Improving a minibinder against AdrA

The target is the probable diguanylate cyclase AdrA from Bacillota.

Target sequence, possibly a single domain: MAQADFMTGIWNRRHGEKLIEQALRDKVKGMMCIIDCDKFKSINDTYGHAVGDEVIIAIAHTLKNACRKDDIVVRLGGDEFAMFFPDATERQGTVEIFKRIFEKIEIKALGGRKIILSLGACIYDGTGDISYDTLYSKADAAMYRSKKQQGFCATVHGAADEVFIP

Starting minibinder: MRYFVAKDKDGNEIAFRAEPLPTGGIEVVGIDFNMFIQDAEDIEDLKQYFPTMREITEEEYEELKRKLEEAKQ

Predicted starting complex, target first:
């Protein structure tokens, strides 16, 4: 009960953060993602908070469907979400995850208005100690870069030439 | 391989390579970031995201990369 977000059914902030912290203490390599809904305040202002709640629920459903059994999905509050994908450290695999997260969401009350997500990611390679706060901060900064593009953008922090395909 | 320079939304100069993906979307590979843009299908589509972008040579790209790495210190 105190583990799940009441509105969405995915992990609440406290329990979700605890699960991710444990994975990091166990040195589980993977990808941390922070996701935000673009212009969510405008959706609430235009269509009302009941429609905004429908949007949050639909986003959570899409994110959960992008997850496999061991993946962690968390609502941090409002329209902000976090995810951790164990073992998802390879470029091609991460792009496939992003495509699933960016799957089109349709809500009748929005009259065709798109629900656009911005995503920031940071990969932990499983070596050395890293805190949740550090991994979160890097993923959040990457999300900020994505948000400036305003169109289904995912940015991976610190990615280098060595991970691209020529 | 095609290389580009542009100003980002904050006015900072960035340099990158761009790779359209067979499965859709385009990957923008910068010196210290990798960005996936789902609704971009080819290089021309990137101009709406990086309106100041211009193509540069590999030599120009490597020089900008070196300068950026020195500035990070």
């Amino acid at each position: 009960m105190a583990q799940a977000d009441f509105m969405t059914g995915i992990w609440n902030r406290r329990h979700g953060e605890k699960l991710i912290e444990q994975a990091l203490r166990d040195k589980v390599k993977g990808m941390m993602c922070i996701i935000d809904c673009d212009k969510f305040k405008s959706i609430n202002d235009t269509y009302g908070h009941a429609v905004g709640d429908e949007v949050i629920i639909a986003i959570a459903h899409t994110l959960k469907n992008a997850c496999r059994k061991d993946d962690i999905v968390v609502r941090l509050g409002g329209d902000e979400f976090a995810m951790f994908f164990p073992d998802a450290t390879e470029r091609q695999g991460t792009v496939e995850i992003f495509k699933r997260i960016f799957e089109k969401i349709e809500i009748k009350a929005l009259g065709g208005r798109k629900i656009i997500l911005s995503l920031g990611a940071c990969i932990y390679d499983g070596t050395g100690d890293i805190s949740y706060d550090t991994l979160y901060s890097k993923a959040d900064a990457a999300m900020y870069r994505s948000k400036k593009q305003q169109g289904f953008c995912a940015t991976v922090h610190g990615a280098a030439d060595e991970v691209f395909i020529p | 391989m095609r290389y580009f320079v542009a100003k980002d939304k904050d006015g900072n100069e960035i340099a990158f390579r761009a790779e359209p993906l067979p499965t859709g979307g385009i990957e923008v590979v910068g010196i210290d970031f990798n960005m996936f843009i789902q609704d971009a299908e080819d290089i021309e589509d990137l101009k709406q995201y990086f309106p100041t972008m211009r193509e540069i040579t590999e030599e120009e790209y490597e020089e900008l990369k070196r300068k950026l790495e020195e500035a990070k210190q």

All structures here are computed rather than measured, as is every judgment of whether a replacement strengthens, weakens or preserves binding.

1. Problem: With the starting design as the template, would F50Y disrupt binding? Solution: Yes, binding is predicted to weaken. The binder's loop residue Phe50 only grazes target Gln149. Tyrosine adds just a hydroxyl, yet the variant cannot be placed reliably on the target, and so light a contact does not explain why. The template stays.

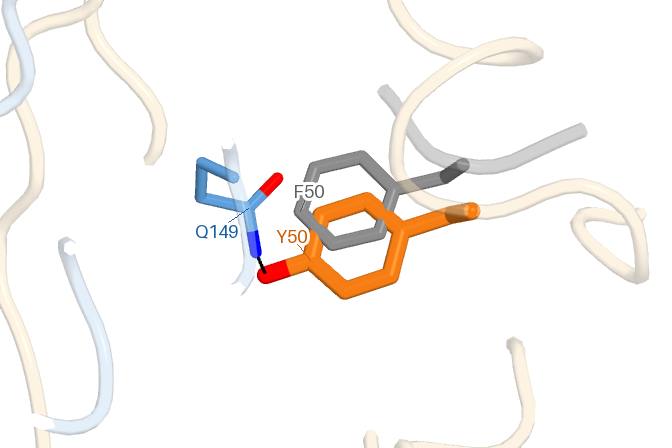
F50Y beside target Gln149, with the old side chain in gray, the new one in orange and the target in blue. These views use one predicted model apiece and draw its polar contacts as dashes; the discussion ignores those that don't recur across predictions.

2. Problem: A quick check on R17E with F33H: gain, loss or wash? Solution: A predicted loss. In the template, Arg17 on strand 2 rests against target Phe164, and Phe33 on strand 4 against target Arg145. Reversing a charge and shrinking a ring may weaken these pairings of arginine with an aromatic group, but the new pose is uncertain and neither replacement can be singled out. Both are dropped.

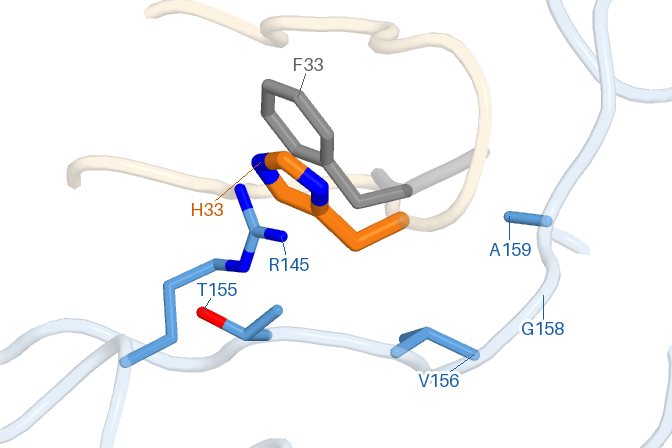
F33H overlaid on the template's pose, near target Arg145, Thr155 and Val156.

3. Problem: Say whether D10H with F36Y compromises binding. Solution: Yes, predicted binding is compromised. The template's loop residue Asp10 forms a salt bridge with target Lys148. Its Phe36, on strand 4, lies against target Val95, Phe98, Lys99 and Phe102 and pairs backbones with Ala154. No dependable pose emerges, so the cost could lie in the lost charge, a hydroxyl in a largely nonpolar patch, or both. Neither is kept.

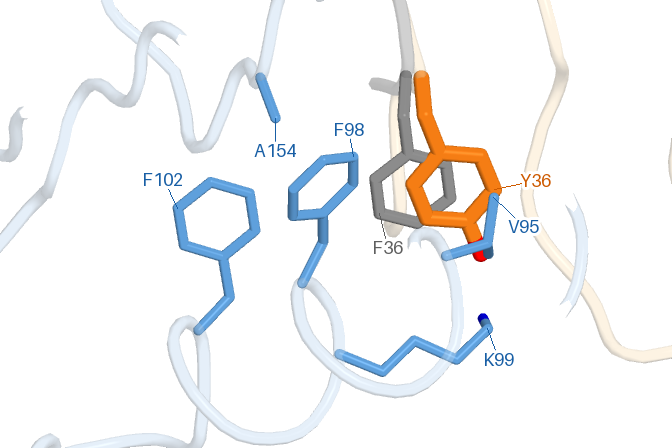
F36Y overlaid on the template's pose, among target Val95, Phe98, Lys99, Phe102 and Ala154.

4. Problem: Briefly, what does T23P do to binding? Solution: It is predicted to impair it. The binder's loop residue Thr23 makes a backbone hydrogen bond to target Lys99. Proline restricts the backbone and may distort this loop, though the variant's placement is too uncertain to confirm that. Threonine stays.

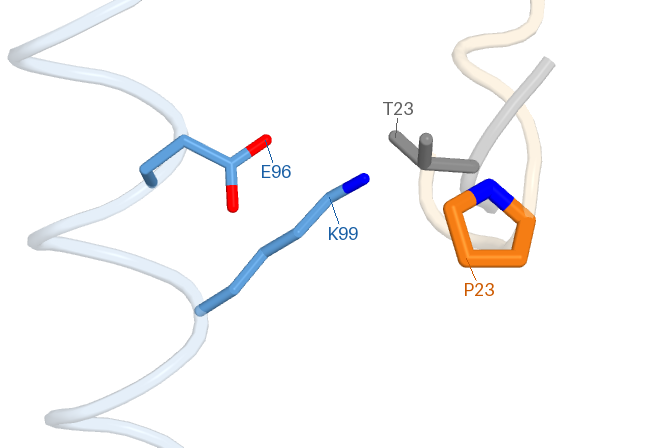
T23P near target Glu96 and Lys99.

5. Problem: Before F33Y with M35V goes on the order sheet, does it hurt binding? Solution: Yes, binding is expected to suffer. On the template's strand 4, Phe33 meets target Arg145, while Met35 reaches target Arg145, Gln149 and Cys153. Short, branched valine may not cover the same surface, but its effect cannot be separated from the tyrosine's, and the new pose is unreliable. The template stands.

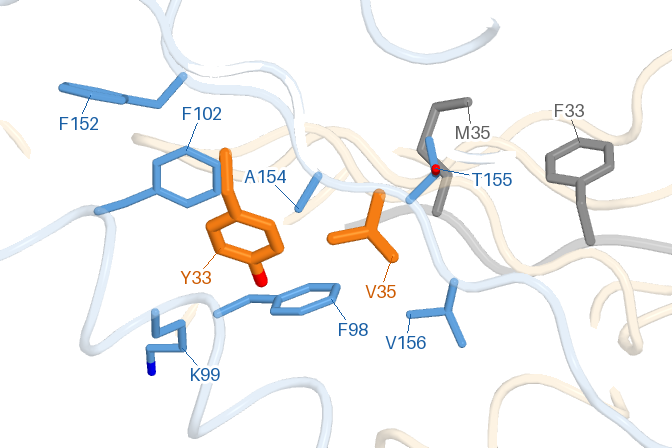
M35V and F33Y, with target residues including Phe98, Phe102, Ala154 and Val156.

6. Problem: Sort F36D with Y61H into a bin: stronger binder, weaker binder or no change. Solution: A weaker binder by prediction, with no convincing pose. The binder's Tyr61, on helix 2, has no stable contact with the target. Suspicion therefore falls on F36D, which offers a small, charged group to the nonpolar patch around target Phe98, although the pair does not isolate it. Both are discarded.

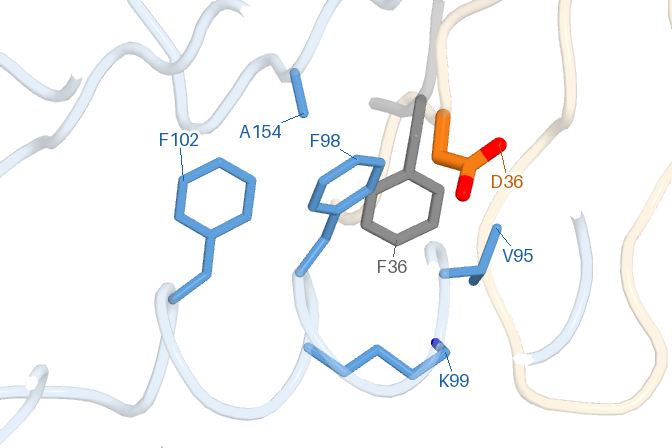
F36D overlaid on the template's pose, among target Val95, Phe98, Lys99, Phe102 and Ala154.

7. Problem: Would K9E with Q38L disrupt binding? Solution: No, the pair enhances predicted binding. Both sit in binder loops, and position 9 touches target Lys148 before and after. Leu38 gives up glutamine's hydrogen bond to the backbone of target Phe102, but keeps the backbone pairing with target Phe152 and extends its packing from Phe102 to Phe98 and Lys99. Leucine plausibly suits this aromatic surface better. Meanwhile, binder Phe36 trades target Lys99 and Phe102 for Phe164, and binder Asp39 picks up target Phe152. This variant becomes the template.

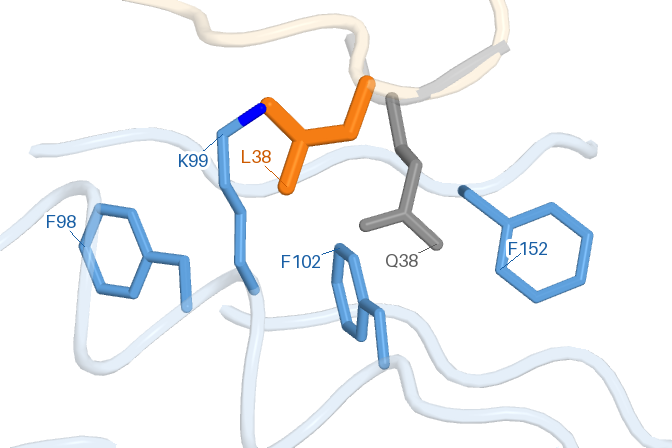
Q38L with target Phe98, Lys99, Phe102 and Phe152.

8. Problem: A quick check on T23K with D39Q: gain, loss or wash? Solution: A computed wash. In the binder's loops, Lys23 only brushes target Lys99, where threonine made a backbone hydrogen bond, and Gln39 leans on target Phe152 as aspartate did. Binder Leu38 loses its backbone bond to target Phe152, while binder Gln48 gains one to target Gln150, perhaps in compensation. The template is unchanged.

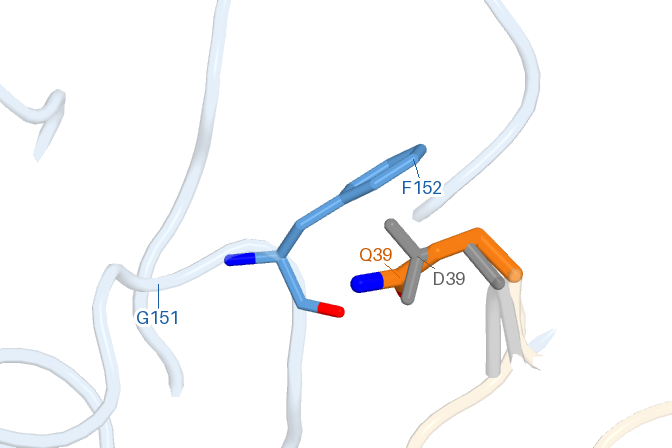
D39Q beside target Gly151 and Phe152.

9. Problem: Say whether I31T compromises binding. Solution: It does not; it strengthens modelled binding. This binder loop position only skims target Ala159, whether it holds isoleucine or the smaller, more polar threonine. Elsewhere, binder Leu38 gains packing with target Phe152, and binder Asp39 with target Phe102 and Gly151. The benefit may be indirect, since the local contacts do not explain it. Thr31 joins the template.

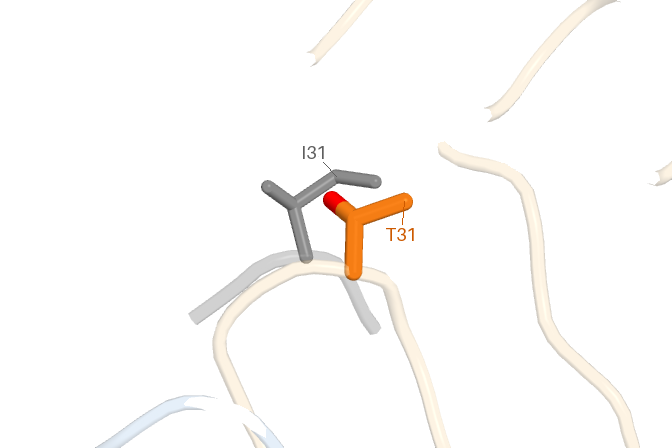
I31T, with no target residue near enough to be drawn.

10. Problem: Briefly, what does Y49Q do to binding? Solution: It greatly impairs predicted binding. Tyr49, on the binder's helix 1, covers target Gln149 and Gly151. Glutamine instead touches target Gln150 and hydrogen-bonds to its backbone, while binder Leu38 loses its packing with target Phe152, and binder Asp39 with target Phe102. The new bond appears a poor exchange for a broad ring. Tyrosine stays.

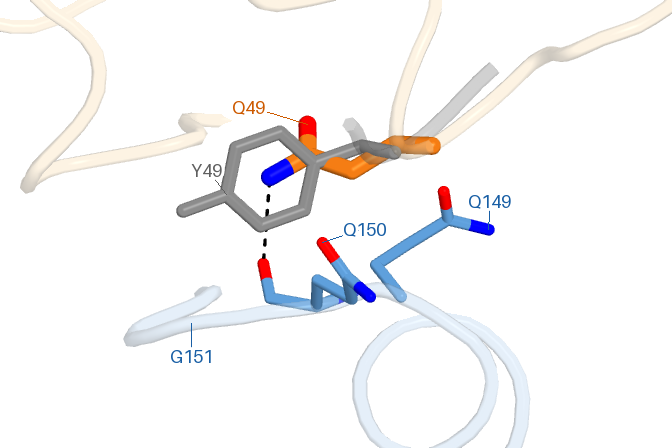
Y49Q with target Gln149, Gln150 and Gly151.

11. Problem: Before I14K with F50Y is ordered, does it hurt binding? Solution: Yes, binding is predicted to suffer badly, and no trustworthy pose is found. The template's Ile14, on strand 2, makes no lasting target contact, while its Phe50 now sits against target Gln149. Because F50Y alone is unfavorable in variant 1, the hydroxyl is a reasonable suspect, though the new lysine may contribute. Neither is kept.

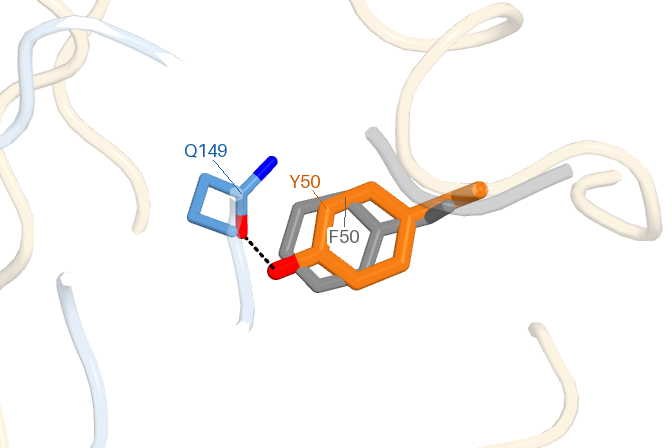
F50Y next to target Gln149.

12. Problem: Sort E9K into a bin: stronger binder, weaker binder or no change. Solution: Essentially no predicted change. Either side chain at this binder loop position rests against target Lys148, so charge seems to matter little here. The reversal also suggests that Q38L drives the gain in variant 7. The template retains Glu9.

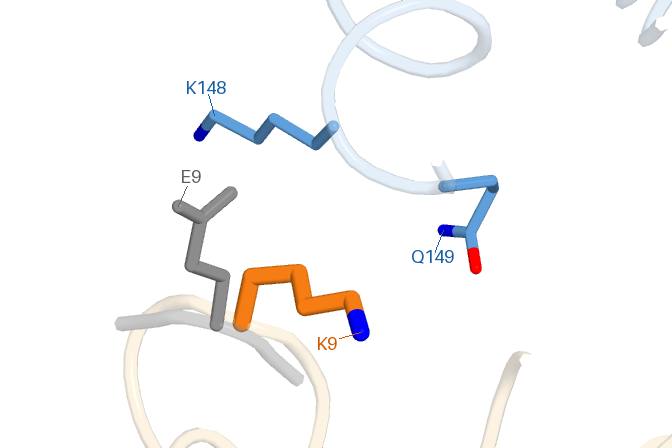
E9K near target Lys148 and Gln149.

13. Problem: Would E27Q with F36Y disrupt binding? Solution: Yes, modelled binding is severely disrupted. The template's Glu27, on strand 3, forms a salt bridge with target Arg91, which neutral glutamine cannot preserve. Its Phe36 contacts target Val95, Phe98 and Phe164, a nonpolar setting that may resist a hydroxyl. The variant's pose is doubtful, and either replacement could be responsible. Both are dropped.

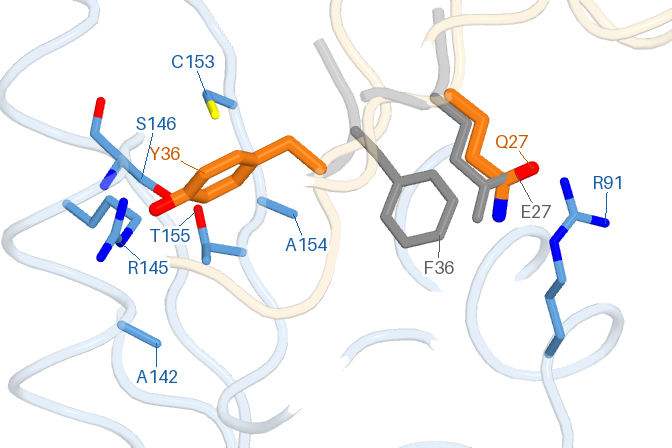
F36Y and E27Q overlaid on the template's pose, with target residues including Arg91, Arg145 and Ala154.

14. Problem: A quick check on F36E: gain, loss or wash? Solution: A large predicted loss. The binder adopts a different pose, in which position 36 leaves target Val95, Phe98 and Phe164. Glu36 instead forms a salt bridge with target Arg145, hydrogen-bonds to Gln149, touches Thr155 and pairs backbones with Ala154 and Val156. These polar contacts apparently cannot make up for the ring's hydrophobic packing. Phenylalanine stays.

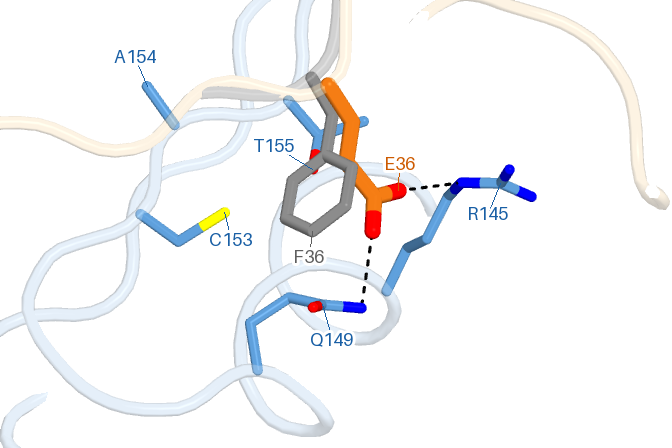
F36E with the template overlaid on the variant's pose, near target Arg145, Gln149, Ala154 and Thr155.

15. Problem: Say whether M35Y compromises binding. Solution: Yes, predicted binding is heavily compromised. On binder strand 4, tyrosine keeps methionine's contacts with target Arg145, Gln149 and Cys153, adds Thr155 and hydrogen-bonds to Gln149. Binder Phe36 also gains target Val156. These contacts do not explain the loss, though a rigid ring may fit less comfortably than a flexible chain. Methionine stays.

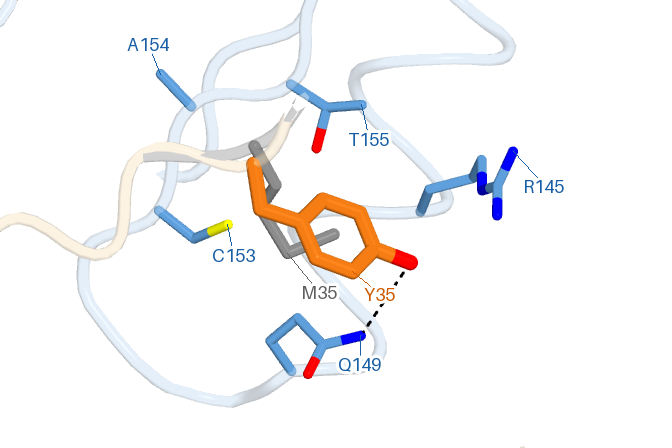
M35Y among target Arg145, Gln149, Cys153, Ala154 and Thr155.

16. Problem: Briefly, what does N34W with I37F do to binding? Solution: It is predicted to improve it. Both lie on binder strand 4. Trp34 keeps asparagine's backbone pairing with target Val156 and its contact with Ala160, and adds packing against Arg91, Val156 and Val163. Phe37 settles against target Gln149 and Cys153, where isoleucine only grazed Phe152 and Cys153. Binder Glu27, Asp32 and Met35 gain contacts with target Arg91, Arg145 and Thr155, respectively, while binder Phe36 and Asp39 let go of target Phe164 and Gly151. The larger rings probably cover unused surface, but neither earns the credit alone. Both enter the template.

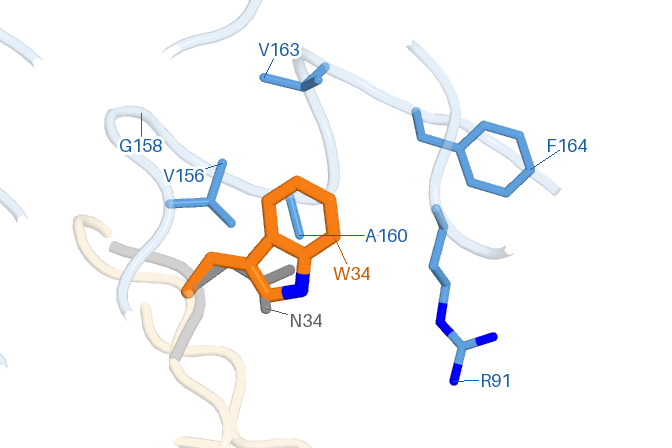
N34W with target residues including Arg91, Val156, Ala160 and Val163.

17. Problem: Before M35I with F37I goes on the order sheet, does it hurt binding? Solution: Yes, computed binding suffers. On binder strand 4, Ile35 keeps target Arg145, Gln149 and Thr155 but loses Cys153, and Ile37 keeps target Cys153 but loses Gln149. Binder Phe36 gains target Val156, while binder Glu27 loses its packing against target Arg91. Isoleucine's shorter reach may be the cause at either position. The template stands.

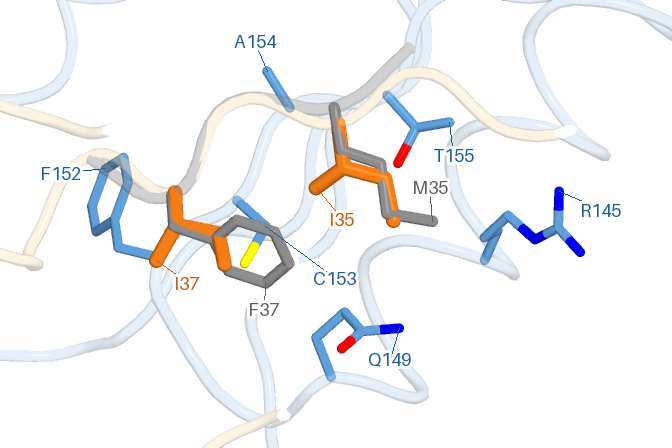
M35I and F37I with target residues including Arg145, Gln149, Cys153 and Thr155.

The best design overall is variant 16, which carries K9E, I31T, N34W, I37F and Q38L and is predicted to bind far better than the starting design.

Final sequence: MRYFVAKDEDGNEIAFRAEPLPTGGIEVVGTDFWMFFLDAEDIEDLKQYFPTMREITEEEYEELKRKLEEAKQ

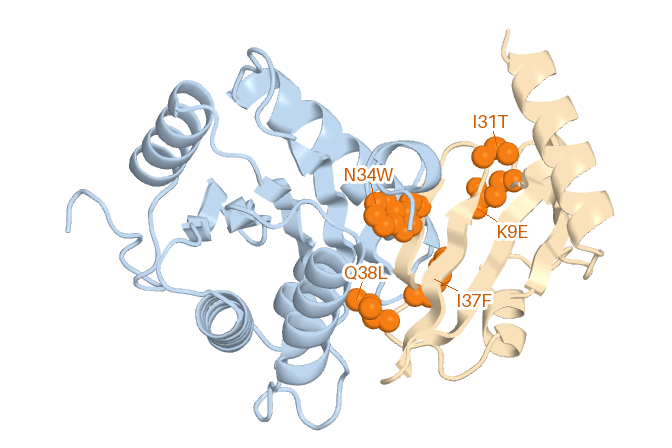
The final complex, with the target in pale blue, the binder in pale orange and side chains that differ from the start as orange spheres.

The predictions favor an interface built on binder strand 4 and the following loop, where positions 34, 36 and 38 pair backbones with target Val156, Ala154 and Phe152. They favor large, mostly nonpolar side chains along this stretch: phenylalanine at 36 against target Val95 and Phe98, leucine at 38 among target Phe98, Phe102 and Phe152, flexible methionine at 35, and tryptophan at 34 together with phenylalanine at 37.

Around this core, the favored binder has threonine at 31, tyrosine at 49 against target Gln149 and Gly151, and phenylalanine at 50. It also keeps Glu27 and Asp32 in salt bridges with target Arg91 and Arg145, though neither is tested alone. Binder position 9 accepts either charge.

The predictions argue against glutamate at binder position 36, tyrosine at 35 or 50, glutamine at 49 and proline at 23. Aspartate or tyrosine at 36 and valine or isoleucine at 35 also look unfavorable, although that evidence comes only from paired replacements.